Reading substitutions in a minibinder against 8-oxo-dGTP diphosphatase

The starting design is a 74-residue minibinder that sets two helices and nearby loops against 8-oxo-dGTP diphosphatase from Gulosibacter. All structures and binding outcomes here are computed, and none has been tested by experiment.

Target: MALPQVCVTYLLRDGAQGTEVLLGRKKRGLGVSKIVGLGGKLNSGEHPRIAAVREIEEEANLFVDPGQLRHVALLTYIFGSKPALSQESWVYLCRDWIGEPAESDEVAPTWFPLSDLPLDSMWSDAQYWLPRALRGQFIRASYVFGADLHTAVASDDPSAGLPRLPPPGTLGDD

Starting design: ERLLNRTVLEWFIGRAERKPEYAPAIIRYLLRELPGFPGIEEVRDALEVGGNVPRALELLKEIAAEDDFDERLQ

A model of the two together, with the target as the first chain:
């Protein structure tokens, strides 16, 4: 019925070479070896902002006030060949936290300048929406992933240049 | 769109006890989300006037323990 819900948060700081974002290489599960933001699955009944705060603590040992999270994207991921992987992602930015991001055996977070995002090592949809979202533009989009489970092959995001999805409500009627 | 319920409140209280260096910030967040709630001004006074984090957390636990806490958030 409803898609599984996940969150991801991008922490931002201003450095000597401009704004930077905290990213980490995923060590396990779907998308292993991809560079991603901090996040994970929502618990049953959990608000996305509370999930984001919990995941940031678990992965980086930081406290973030839920009110400091800015919702910048709501993304729907469709995996036609493996529908159980399909999910809705709540994307947040945050510039304020307490504590210091910590490197762990599971994650080695690295700061990347916004002028040189590691898009080749991220999920293929990120190139289409992440730069706009990091500038504070709100993005609502769907991305369909192909049979390889890694490549976005269709979207309703007009900026993506991919084949378009039909409008909601015209699929599945038959 | 309600962020707090009893479970979330209890989770934040537990975090504040386990991470005392974050406790004032956590309590201030909770104060912001419970304006006018019965007992909340005593929490504010314990933290902001008294500097008494343990007392502020005990008062929050009393608020969380009320039988109709989730209902009263409406």

The binder's first helix lays V8, W11 and F12 across target I50, V53 and R54, while its R15 forms a salt bridge with target E57. Binder F12, R15, Y22, A25 and I26 surround target F63. At the edges, binder E1 and L3 meet target H47, and binder R32 pairs with target D65.

Each design makes a substitution in the template, meaning the best binder so far.

Q: Binder E1, in the opening loop, hydrogen-bonds to target H47 and rests against it. What is the predicted net effect of E to A at position 1?

A: No net effect, so the template stays. Alanine hardly reaches H47, which suggests that this terminal contact contributes little.

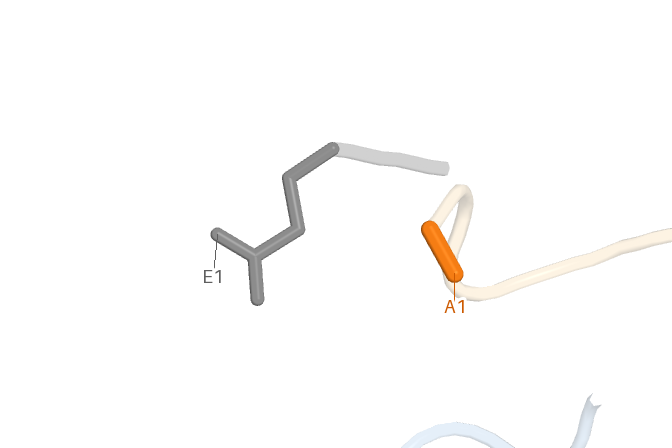
E to A at position 1, with the old binder laid onto the new pose, the old side chain gray and the new one orange; target residues, blue in close-ups, are too distant to appear. Throughout, dashed lines are the polar contacts of just the one model drawn; a bond that most other predictions lack is treated as absent in the text.

Q: Binder K19, in the loop between the helices, hydrogen-bonds to target N61. How should K to D at position 19 rank against the template in predicted binding?

A: Below it, and no reliable pose emerges. Aspartate cannot donate lysine's hydrogen bond, and its negative charge may be unwelcome near target E57.

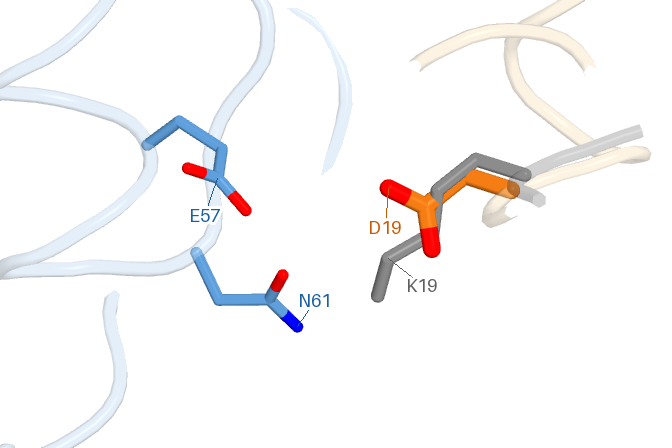
K to D at position 19, with target E57 and N61.

Q: Binder Y22, on the second helix, hydrogen-bonds to the backbone of target N61 and lies against F63 and I98. Should Y to E at position 22 go into affinity maturation?

A: No; it is predicted to undermine binding. The binder's placement becomes uncertain, probably because a carboxylate is a poor replacement for a ring among hydrophobic neighbors.

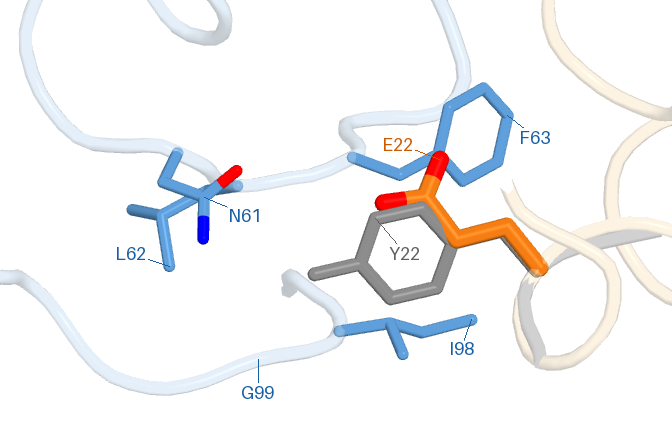
Y to E at position 22, laid onto the earlier pose, with target N61, L62, F63 and I98.

Q: Binder I26, on the second helix, presses on target F63. Would I to E at position 26 loosen the grip?

A: Yes, the predicted grip loosens, and the model finds no convincing arrangement. Burying a charge against a phenyl ring is likely to be costly.

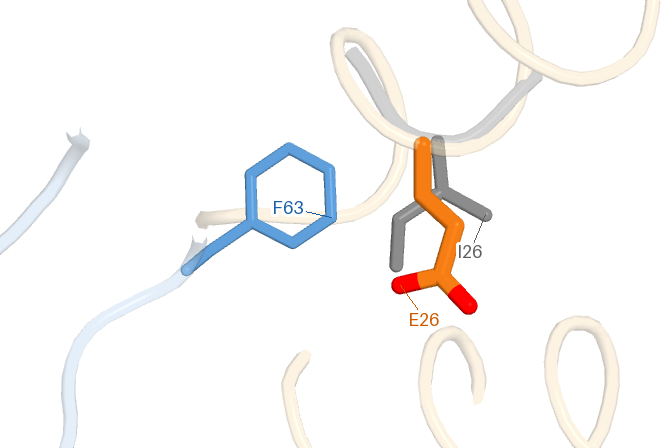
I to E at position 26, with target F63.

Q: Binder E1 meets target H47 through both packing and a hydrogen bond. Does E to I at position 1 weaken binding?

A: No, predicted binding looks unaffected, and the template stands. Isoleucine touches H47 without the hydrogen bond, which again appears dispensable.

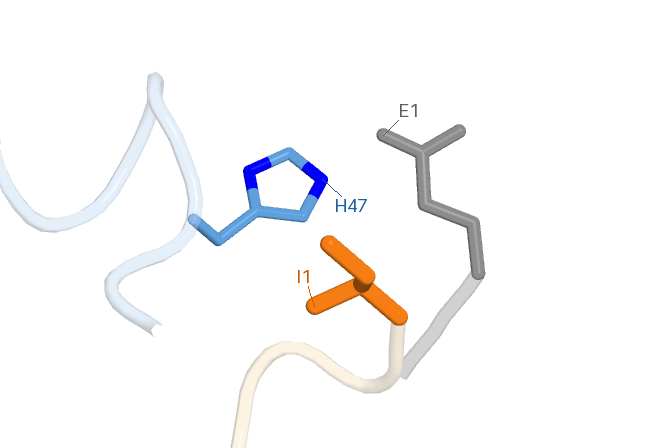
E to I at position 1, with target H47.

Q: Binder I26 offers target F63 a branched hydrocarbon side chain. What would you expect I to L at position 26 to do to binding?

A: It is predicted to weaken it, leaving no dependable pose. Leucine is similarly hydrophobic but branches farther from the backbone, so shape may matter here as well as chemistry.

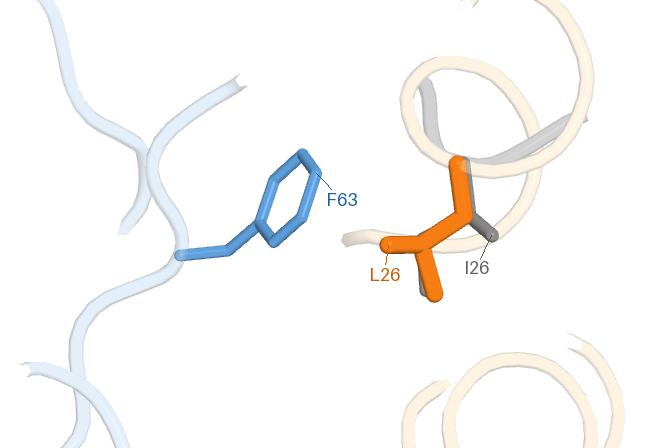
I to L at position 26, with target F63.

Q: What net effect is predicted for Y in place of E at position 1, the binder's terminal contact with target H47?

A: None to speak of, so E1 remains. Tyrosine lies against H47, but a chain end is probably too mobile to profit from the ring.

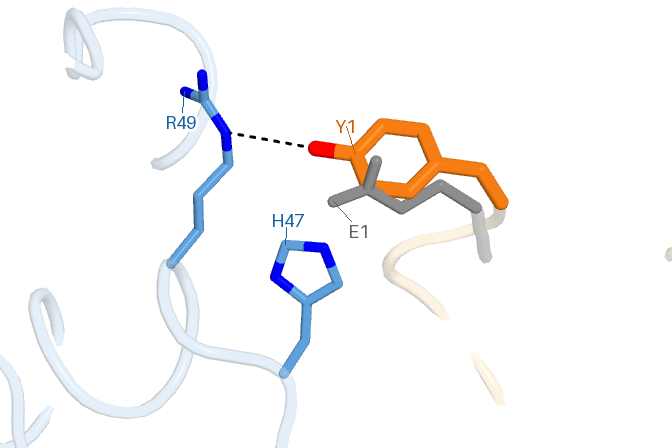
E to Y at position 1, with target H47 and R49.

Q: Binder K19 reaches target N61 with its amino group. Where should K to E at position 19 rank in predicted binding?

A: Below the template, with the docking left in doubt. Glutamate is longer than aspartate yet also fails, pointing to the reversed charge or the missing donor as the likely problem.

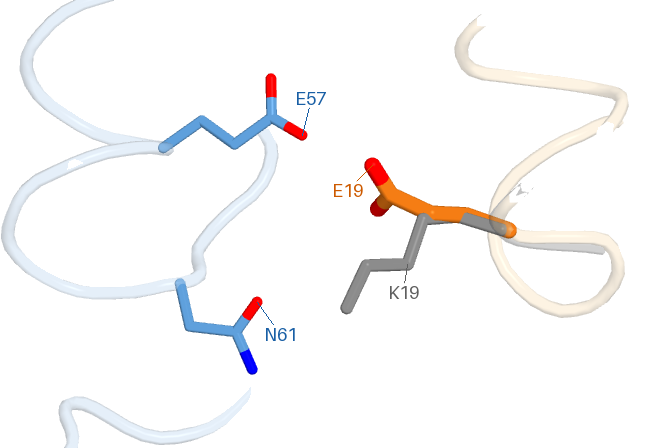
K to E at position 19, laid onto the earlier pose, with target E57 and N61.

Q: Binder Y29, on the second helix, covers target D65 and P66. Does Y to G at position 29 belong in affinity maturation?

A: No; predicted binding suffers, and no trustworthy complex forms. Glycine removes the ring from P66 and may also destabilize the binder's helix.

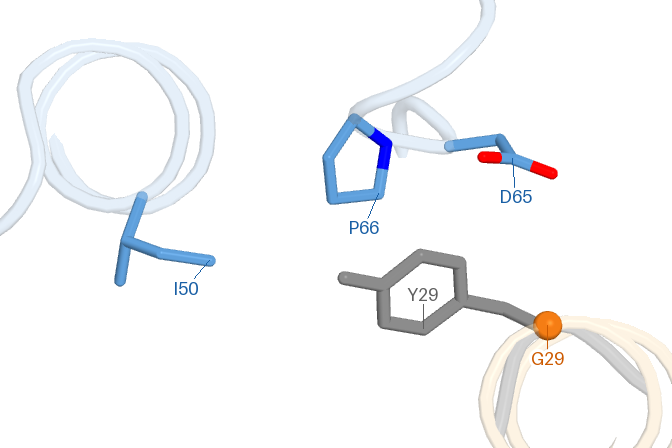
Y to G at position 29, laid onto the earlier pose, with target I50, D65 and P66.

Q: With binder Y29 resting on target D65 and P66, would Y to F at position 29 cost any grip?

A: No, the predicted grip tightens, and this design becomes the template. Phenylalanine keeps both contacts. Elsewhere, binder Y22 gains target L62, while binder W11 loses target V53. The ring seems to be what counts, and dropping the hydroxyl may spare the cost of stripping water from it.

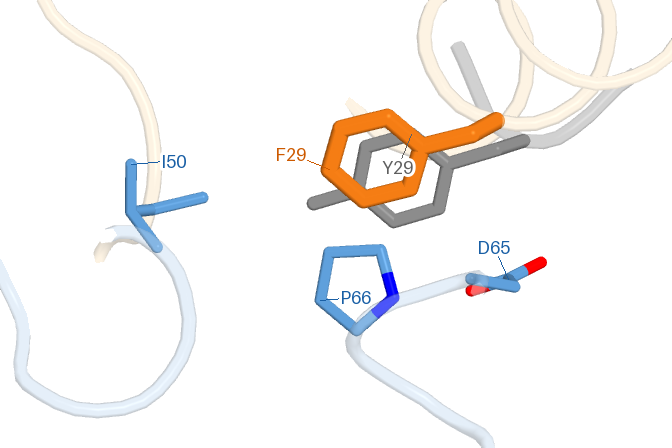
Y to F at position 29, with target I50, D65 and P66.

Q: Binder N5, in the opening loop, only grazes target G45. Does N to A at position 5 weaken binding?

A: Yes, in the prediction it does, so N5 stays. Alanine makes no lasting contact with the target. So faint a lost contact does not explain the result; asparagine may help shape the loop leading into the first helix.

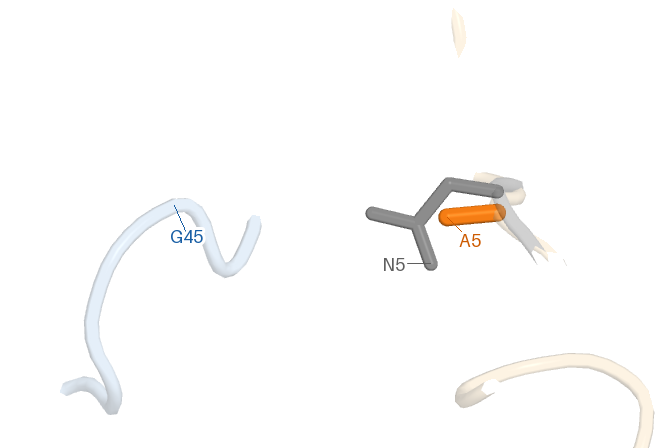
N to A at position 5, with target G45.

Q: Binder Y22 now touches target L62, F63 and I98 and hydrogen-bonds to the N61 backbone. What would you expect from Y to W at position 22?

A: Much stronger predicted binding, and W22 joins F29 in the template. Tryptophan spreads across target E57, N61, L62, F63 and I98. The backbone hydrogen bond goes, as does a contact between binder L3 and target I50, but the broader ring apparently fills this site well enough to outweigh both losses.

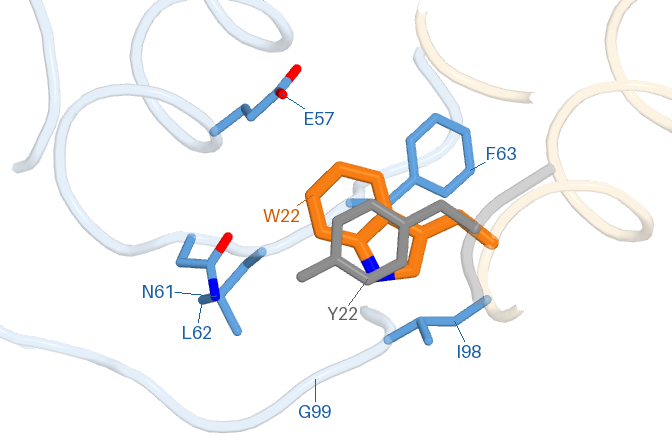
Y to W at position 22, with target E57, N61, L62, F63 and I98.

Q: Binder E10, on the first helix, has no persistent contact with the target. What is the predicted net effect of E to V at position 10?

A: Essentially none, and the template is unchanged. Valine also stays clear of the target, which probably explains the tolerance.

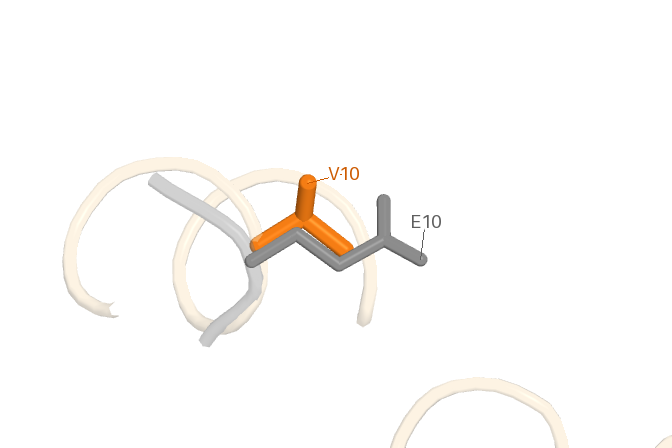
E to V at position 10, with no target residue near enough to draw.

Q: Binder I26 still leans on target F63. How should I to E at position 26 rank in predicted binding, now that W22 and F29 are present?

A: Far below the template. This time glutamate is modelled against F63, and binder R15 picks up a contact with that ring too. Touching is evidently not enough: the charged side chain probably lacks both the shape and the hydrophobicity that isoleucine supplies.

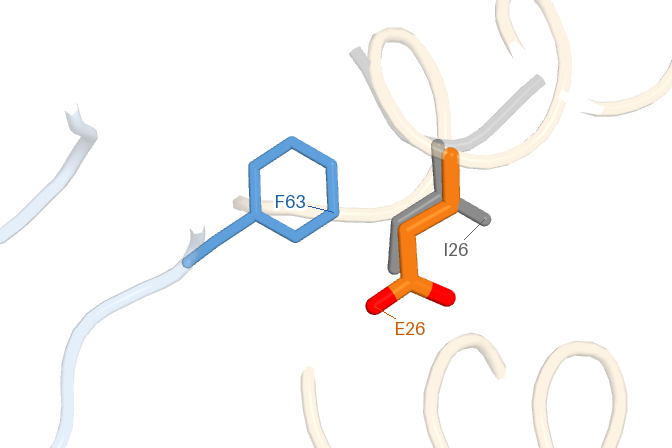
I to E at position 26 in the later template, with target F63.

Q: Binder F12, on the first helix, sits against target I50 and V53. Should F to Y at position 12 go into affinity maturation?

A: No; it is predicted to undermine binding severely. Tyrosine keeps I50 but loses V53. Its hydroxyl may crowd this hydrophobic patch or be buried without a partner.

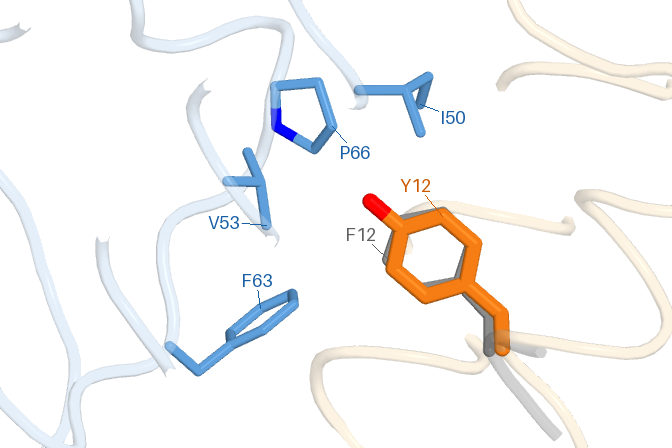
F to Y at position 12, with target I50, V53, F63 and P66.

Q: Binder E21, on the second helix, makes no sustained contact with the target. Would E to Q at position 21 loosen the grip?

A: No, the predicted grip stays about the same, so E21 is retained. Glutamine does not engage the target either, and the charge here seems unimportant.

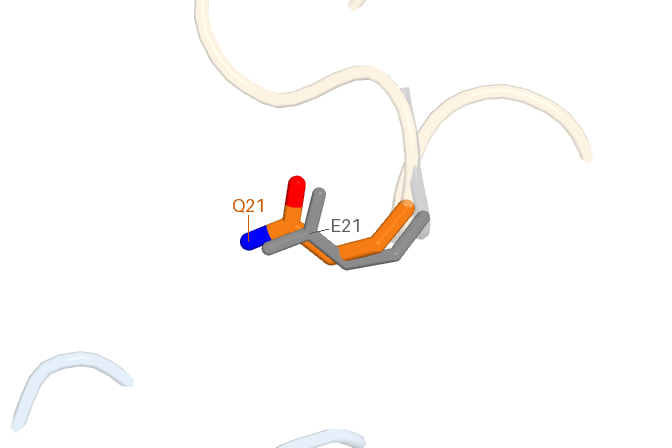
E to Q at position 21, with no target residue near enough to draw.

The best design overall carries Y to F at position 29 and Y to W at position 22. Its predicted binding is far better than that of the starting design, and its interface is modelled with confidence.

Final design: ERLLNRTVLEWFIGRAERKPEWAPAIIRFLLRELPGFPGIEEVRDALEVGGNVPRALELLKEIAAEDDFDERLQ

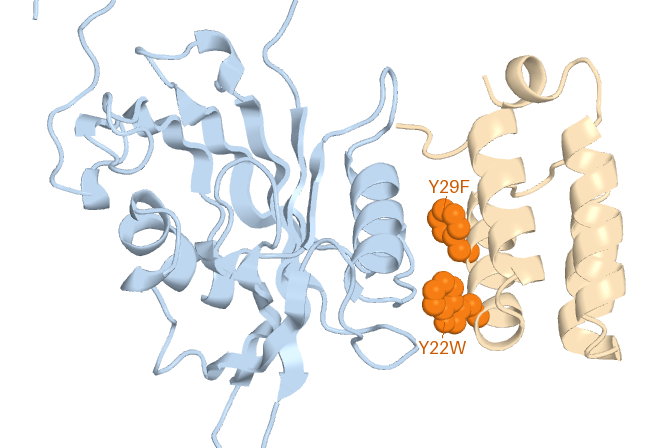
The final complex, with the target pale blue, the binder pale orange and the substituted side chains W22 and F29 as orange spheres.

For this target, the predictions favor a closely fitted hydrophobic core: binder F12 against target I50 and V53, W22 across target L62, F63 and I98, I26 on target F63, and F29 over target P66. Around it, they favor keeping binder K19 beside target N61 and retaining binder N5. The salt bridges from binder R15 and R32 to target E57 and D65 persist, though no substitution tests them. Binder positions 1, 10 and 21 tolerate the changes tried.

The predictions argue against acidic residues at binder positions 19, 22 and 26, glycine at 29, and a ring hydroxyl at 12 or 29. Even leucine for isoleucine at 26 is disfavored in the starting design, so the core appears to need the matching shape as well as nonpolar chemistry.